The starting design is a 68-residue minibinder that sits against a pyridoxal-phosphate dependent enzyme from Actinomycetes, pairing its first strand with a strand of the target.

Target sequence: MDGNVDGPYKDVIQGHGHVIDSLYAESGPAPASWWIPVGNGTTIIAAHRRLRALGWPAALHGVGSPGNNPIVTSWPGPYRMLPRDVVVTTEHNEPLVNWHALHGPDALAAIDDSGGAVHAVADDELLAAQALLARHDMTVGAAGSAALAGLMAYVRTGPVRGNQIVLLSGR

Starting binder: SYYLYLIFIFDLDDDDSDDDIKALKKQGKKLYNFLKKSKNVKSAEIKFILYKNKKVKLLIIIGKLEIK

The predicted pose of the binder on its target:
Amino acid sequence: MDGNVDGPYKDVIQGHGHVIDSLYAESGPAPASWWIPVGNGTTIIAAHRRLRALGWPAALHGVGSPGNNPIVTSWPGPYRMLPRDVVVTTEHNEPLVNWHALHGPDALAAIDDSGGAVHAVADDELLAAQALLARHDMTVGAAGSAALAGLMAYVRTGPVRGNQIVLLSGR
Amino acid sequence: SYYLYLIFIFDLDDDDSDDDIKALKKQGKKLYNFLKKSKNVKSAEIKFILYKNKKVKLLIIIGKLEIK
Repeated sequence: MDGNVDGPYKDVIQGHGHVIDSLYAESGPAPASWWIPVGNGTTIIAAHRRLRALGWPAALHGVGSPGNNPIVTSWPGPYRMLPRDVVVTTEHNEPLVNWHALHGPDALAAIDDSGGAVHAVADDELLAAQALLARHDMTVGAAGSAALAGLMAYVRTGPVRGNQIVLLSGR
Repeated sequence: SYYLYLIFIFDLDDDDSDDDIKALKKQGKKLYNFLKKSKNVKSAEIKFILYKNKKVKLLIIIGKLEIK
């Protein structure tokens, strides 16, 4: 079972809500968009729960691999798992690849409730985001760069509103 | 204007020493200082959080950039 991009973020958010609480203390309920990589959907769900508890009306944007994750392929409709043989794992996208997202239905519902969306980023977009960070001595895995890749693609199509919060894996 | 938060989470398991943590912090500061010089950035802050419980040890780097 692949799709373990959620691991470190889940522990941070589920433990003490450390990052979310710190940002809320600075901004209050100011408009915000969160950009979060999706594997199994656990980070999205944890963030949604915490943001709701704080009364912070922040949009949640999930970012995943095109055709390789059922959260991505199902959005904006009801959750459907993928046939196992449809997904294509590469050395760059492996943590994002999943034929069945354990928390997919809840993640889709959370994103929809937040007013956010699900976005797809191809390997070349992952590598572009990774390369940008690497040019500045920040070593981040290609899949770990997915949320930045999603925001980079999004700003080409429309204006951003409010604060943008991007979760990046250091690995 | 708005803020852009770049939040990096590094898993600091068995392989990471105090010197490794210092190196990651230095890398974060270099990126922060480069982005601070960008034309569209009005201000920039960086925070480091060492998060630890029974399961994980994480370095969290929060780069906060005020855009435009």

Backbone hydrogen bonds join binder residues Y3, Y5, I7 and I9 to the target stretch from Q164 to G170. The binder's helix lies by target H136, D137 and M138, while its other strands reach the target helix carrying H18, V19 and E26. All structures and binding effects here are computed, not measured.

Each mutant is compared with the template, the best design so far, beginning with this one.

## Mutant 1: I7→W

Problem: Binder I7, in the first strand, nestles among target V19, L23, I165 and L167. What does I7→W do?

Solution: Predicted binding is greatly reduced, and no reliable pose emerges. This hydrophobic pocket probably lacks room for tryptophan's double ring.

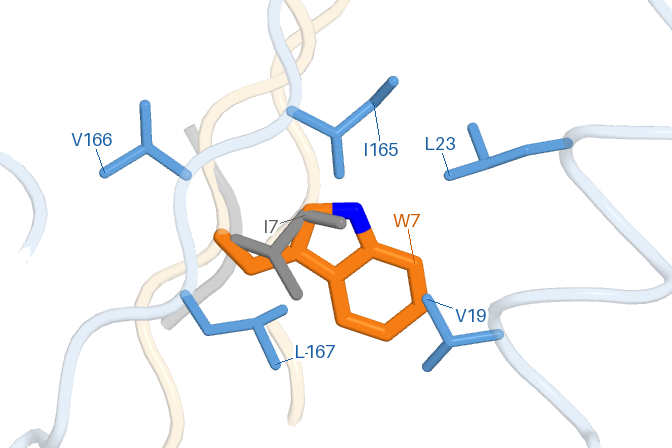
I7→W overlaid on the template's pose near target V19, L23, I165 and L167, with the old side chain gray, the new one orange and target residues blue. Dashes in these pictures mark polar contacts in a single prediction; the text counts only contacts that most of the models share.

## Mutant 2: F34→Y and S38→N

Problem: Binder F34, in the helix, rests against target H136, while loop residue S38 has no lasting target contact. How do F34→Y and S38→N fare together?

Solution: They sharply reduce predicted binding and leave the binder's placement uncertain. This pair alone cannot tell us which mutation is responsible.

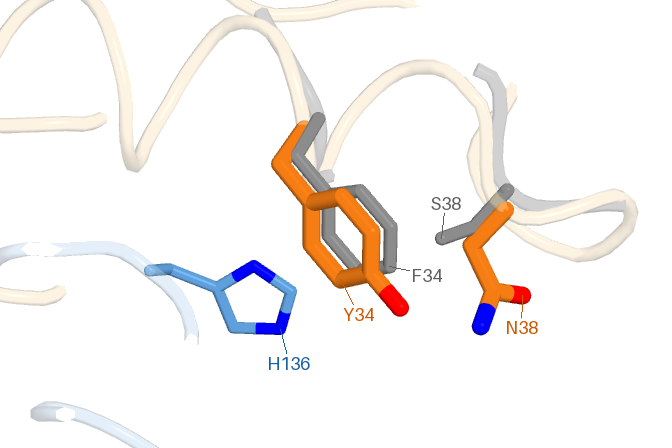
F34→Y and S38→N overlaid on the template's pose, with target H136.

## Mutant 3: F34→L

Problem: F34→L replaces the binder ring beside target H136 with a branched hydrophobic group. How does the interface respond?

Solution: Predicted binding is much reduced, with no dependable pose. Leucine may be a poor substitute for a flat aromatic face against histidine.

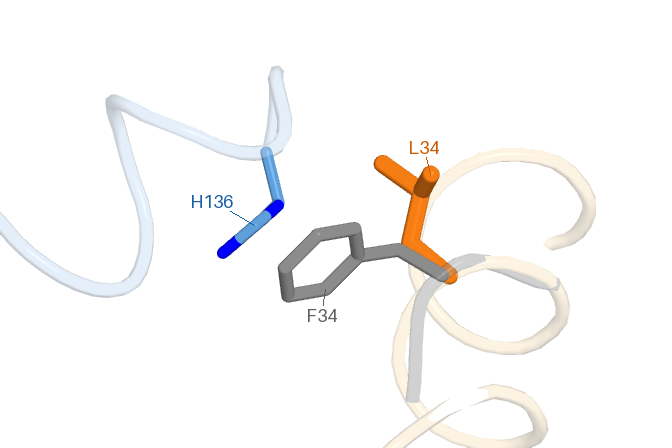
F34→L overlaid on the template's pose beside target H136.

## Mutant 4: L6→F and F10→I

Problem: In the binder's first strand, L6 touches target V166 and F10 lies over target G170. What follows from L6→F with F10→I?

Solution: Predicted binding is strongly reduced, and the complex has no clear arrangement. Crowding at position 6 or losing the ring at position 10 could each contribute.

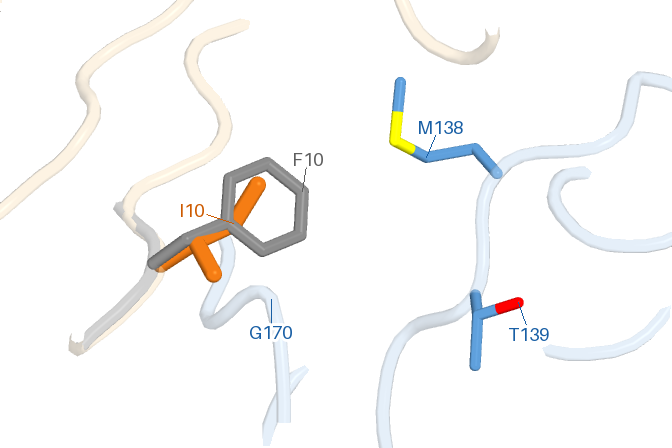
F10→I overlaid on the template's pose near target M138, T139 and G170.

## Mutant 5: Y5→K and I7→W

Problem: Binder Y5 touches target L23, N163 and I165 and hydrogen-bonds to E26, next to the pocket holding binder I7. What happens with Y5→K plus I7→W?

Solution: The pair greatly reduces predicted binding and yields no trustworthy pose. I7→W does that alone, so we learn only that lysine fails to rescue it, despite the acidic target E26 nearby.

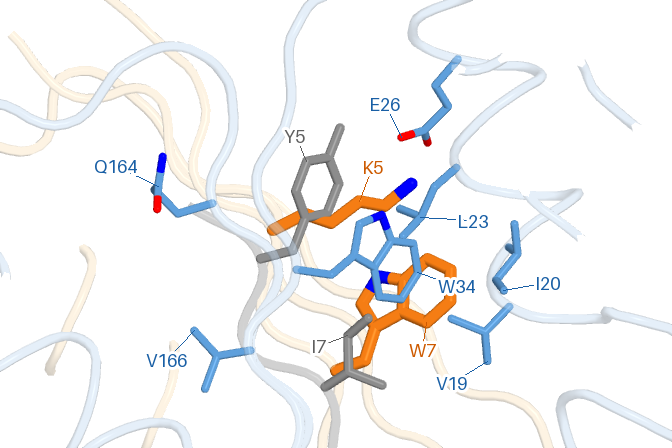
Y5→K and I7→W overlaid on the template's pose near target V19, L23, E26 and V166.

## Mutant 6: Y5→W

Problem: Binder Y5 offers a ring to target L23 and a hydroxyl to E26. What comes of the larger aromatic in Y5→W?

Solution: Predicted binding is heavily reduced. Tryptophan keeps the strand pairing and touches target L23, E26 and I165, but loses the E26 hydrogen bond and the N163 contact. Binder I49 also leaves target H18. Tyrosine's size and hydroxyl both seem to suit this site.

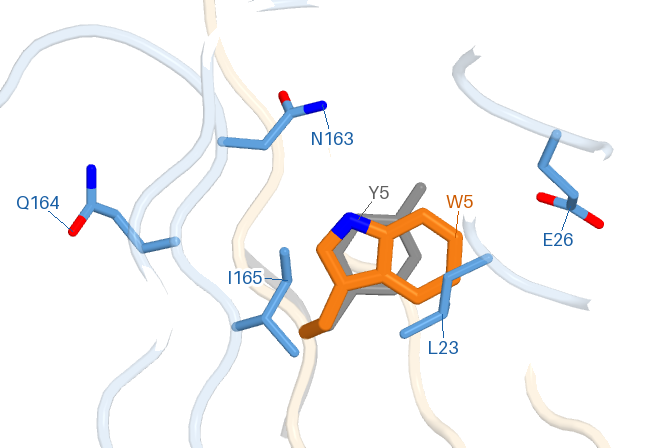
Y5→W among target L23, E26, N163 and I165.

## Mutant 7: Y5→Q and L31→R

Problem: Binder Y5 bridges target L23 and E26, and binder L31, in the helix, meets target H136 and M138. What about Y5→Q with L31→R?

Solution: Predicted binding is reduced by a wide margin, and the pose is unresolved. Both mutations put flexible polar groups where hydrophobic surface meets the target, so either could be responsible.

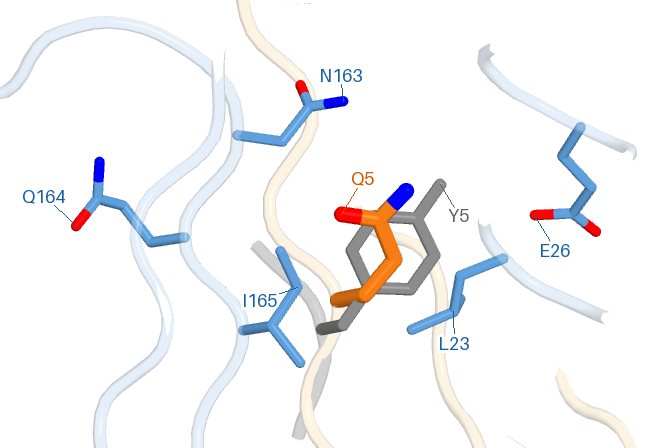
Y5→Q overlaid on the template's pose near target L23, E26 and I165.

## Mutant 8: I9→T and L31→I

Problem: Binder I9 makes backbone hydrogen bonds with target L168 and G170, while binder L31 leans on target H136 and M138. How do I9→T and L31→I play out?

Solution: Predicted binding is greatly reduced, without a convincing pose. Threonine adds polarity to the strand and isoleucine branches close to the helix backbone, but their effects cannot be separated here.

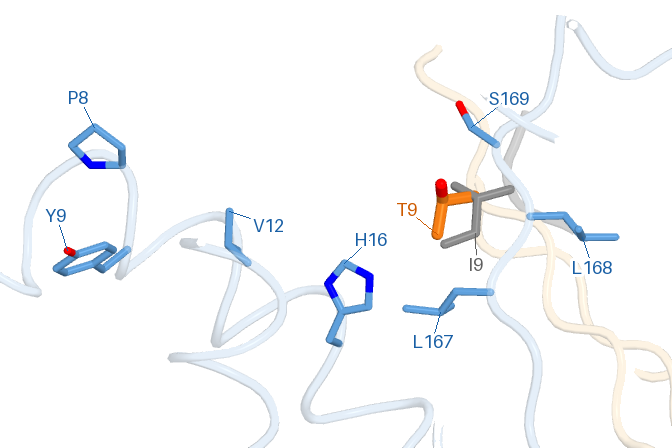
I9→T near target V12, H16, L167 and L168.

## Mutant 9: F34→Y

Problem: Binder F34 contacts target H136. What does F34→Y do by itself?

Solution: Predicted binding is improved, and this mutant becomes the template. Y34 still rests on target H136, consistent with a preference for a ring, though no new contact explains the gain. The comparison points to S38→N as the liability in mutant 2.

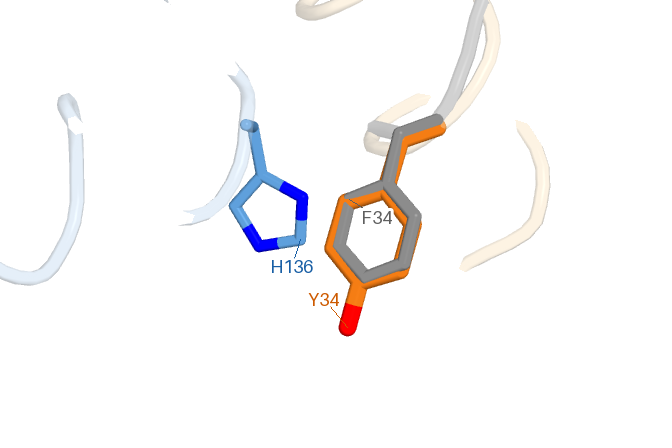
F34→Y beside target H136.

## Mutant 10: F10→Y

Problem: In the new template, binder F10 touches target M138, V140, G170 and R171. What is the effect of adding a hydroxyl through F10→Y?

Solution: It reduces predicted binding, so the template stays. Y10 gains a hydrogen bond to the backbone of target T139 but loses V140, and binder L6 loses target L168. In this setting, the bond may not repay the lost packing.

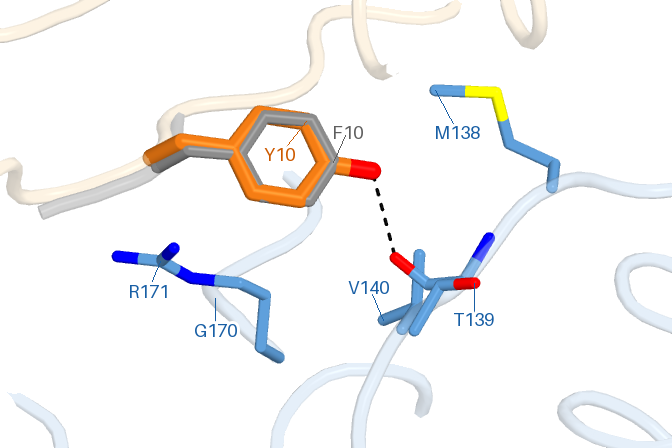
F10→Y among target M138, T139, V140, G170 and R171.

## Mutant 11: F10→Y and Y32→F

Problem: Binder F10 sits by target M138, V140, G170 and R171, whereas Y32 in the binder's helix makes no consistent target contact. What if F10→Y comes with Y32→F?

Solution: Together they improve predicted binding, and both join Y34 in the template. Y10 now lies against target T139 as well as bonding to its backbone. Binder Q27 gains a hydrogen bond to T139, and binder L24 reaches target R171.

Only Y32→F separates this from mutant 10, so it makes the difference when Y10 is present, perhaps by letting the helix settle differently.

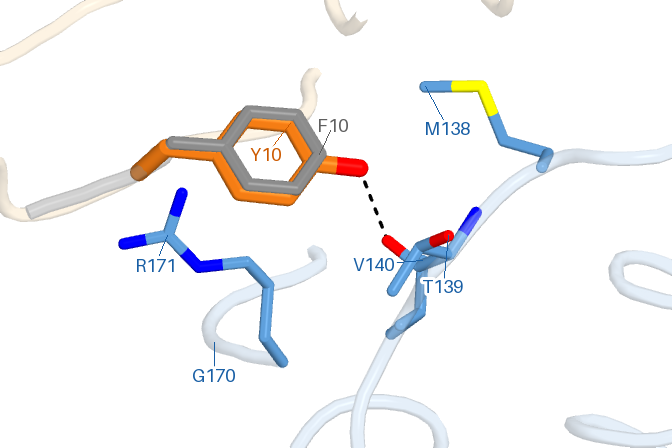
F10→Y with target M138, T139, V140, G170 and R171.

## Mutant 12: L6→W

Problem: Binder L6 lies against target V166 and L168. What happens when L6→W enlarges it?

Solution: Predicted binding is sharply reduced, and the binder cannot be placed with confidence. A bulky ring may push the paired strands apart, which would also fit mutant 4.

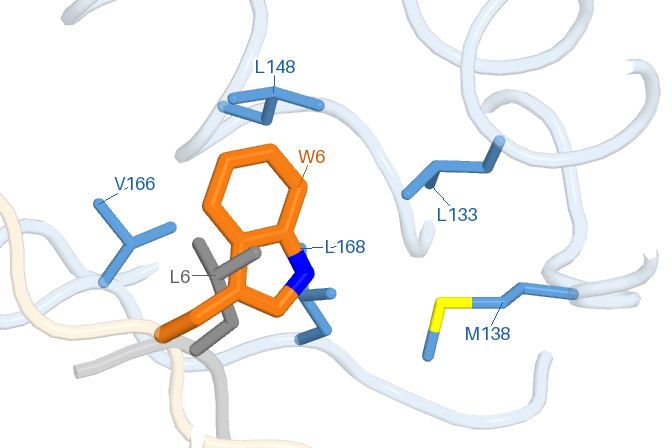
L6→W near target L133, M138, L148, V166 and L168.

## Mutant 13: Y5→F and L12→K

Problem: Binder Y5 touches target L23 and I165 and bonds to E26, while binder loop residue L12 only grazes target R171. How do Y5→F and L12→K fare?

Solution: They greatly reduce predicted binding, leaving the pose in doubt. Phenylalanine lacks the hydroxyl that bonds to target E26, and lysine brings positive charge near target R171. Either might account for the result.

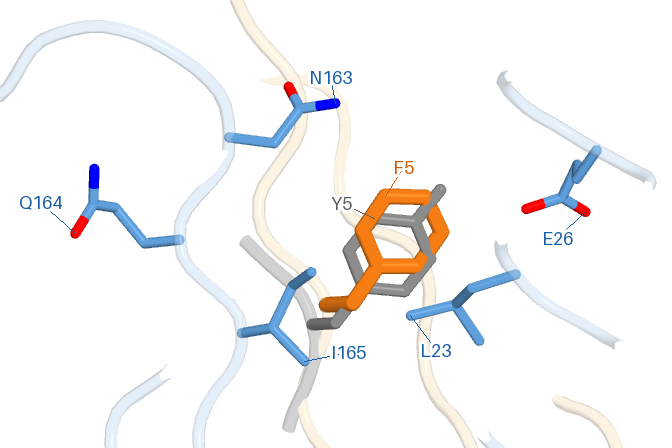
Y5→F overlaid on the template's pose near target L23, E26 and I165.

## Mutant 14: V56→K

Problem: Binder V56, in a loop, touches target D11. What does V56→K do beside this acidic residue?

Solution: Predicted binding is strongly reduced. Lysine touches target D11 without forming a salt bridge. Binder I9, Y51 and I60 gain contacts with target Y9, H16 and V12, respectively, while binder I7, I9 and Y10 lose packing against target L23, H16 and T139. This suggests a shift at the first strand's expense.

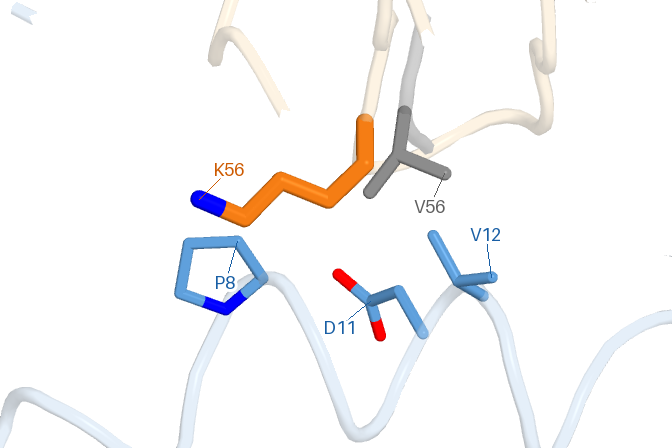
V56→K near target P8, D11 and V12.

## Mutant 15: N53→K

Problem: Binder loop residue N53 hydrogen-bonds to target D11 and Q14. What follows from N53→K?

Solution: Predicted binding is essentially unchanged, and the template keeps N53. Lysine merely brushes target Q14, and both bonds disappear. Binder K55 also loses target D11, and binder L24 loses target R171. The loop's hydrogen bonds may be worth little because water can replace them.

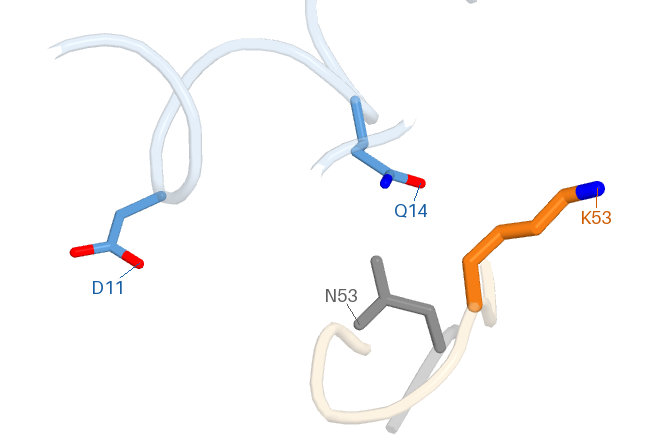
N53→K beside target D11 and Q14.

## Mutant 16: F8→V and K30→R

Problem: Binder F8 reaches from the first strand to target L133, M138, V140 and L168, and binder K30, in the helix, forms a salt bridge with target D137. What do F8→V and K30→R do?

Solution: Predicted binding is greatly reduced. Arginine preserves the salt bridge, but valine reaches only target L168. Binder L6, I7 and Y10 also lose target L168, L23 and M138, respectively. An underfilled pocket is the likelier cause, although neither mutation is tested alone.

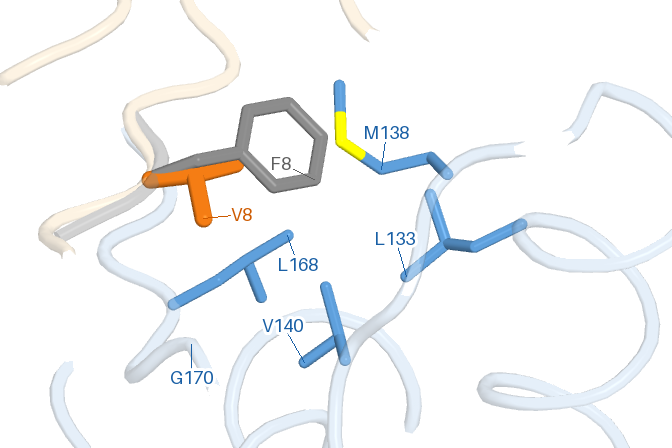
F8→V among target L133, M138, V140 and L168.

## What the target asks of a binder

The best design overall is mutant 11, carrying F10→Y, Y32→F and F34→Y. Its predicted binding is greatly improved over the start, and its interface is modelled with confidence.

Final binder: SYYLYLIFIYDLDDDDSDDDIKALKKQGKKLFNYLKKSKNVKSAEIKFILYKNKKVKLLIIIGKLEIK

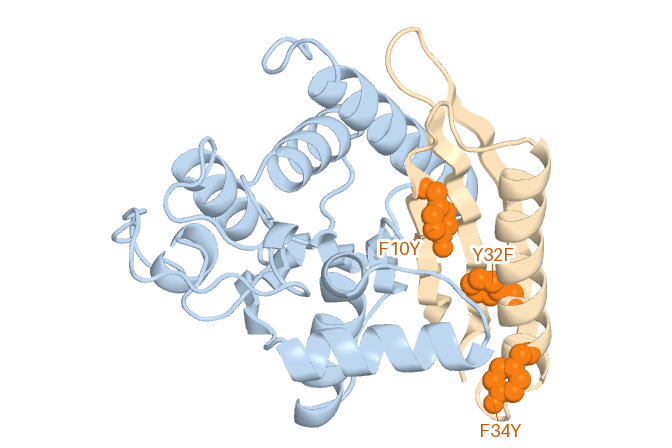
The whole final complex, with the target pale blue, the binder pale orange and the side chains changed from the start as orange spheres.

The predictions favor a binder strand paired with target Q164 through G170 and carrying closely fitted side chains. That means tyrosine at position 5 for target L23 and E26, medium-sized hydrophobic residues at 6 and 7, and probably isoleucine at 9 and phenylalanine at 8, the latter filling the pocket by target L133 and M138.

On the binder's helix, they favor tyrosine at 34 against target H136, with L31 and the K30 salt bridge retained. Tyrosine at binder position 10, bonding to target T139, is favored only alongside phenylalanine at 32, so residues without target contacts matter too.

The predictions argue against tryptophan at binder positions 5, 6 or 7, leucine at 34, asparagine at 38 alongside Y34, and lysine at 56. Position 53 tolerates lysine, but neither added charge near target D11 improves predicted binding. Preserving the fit along the paired strand appears to matter most.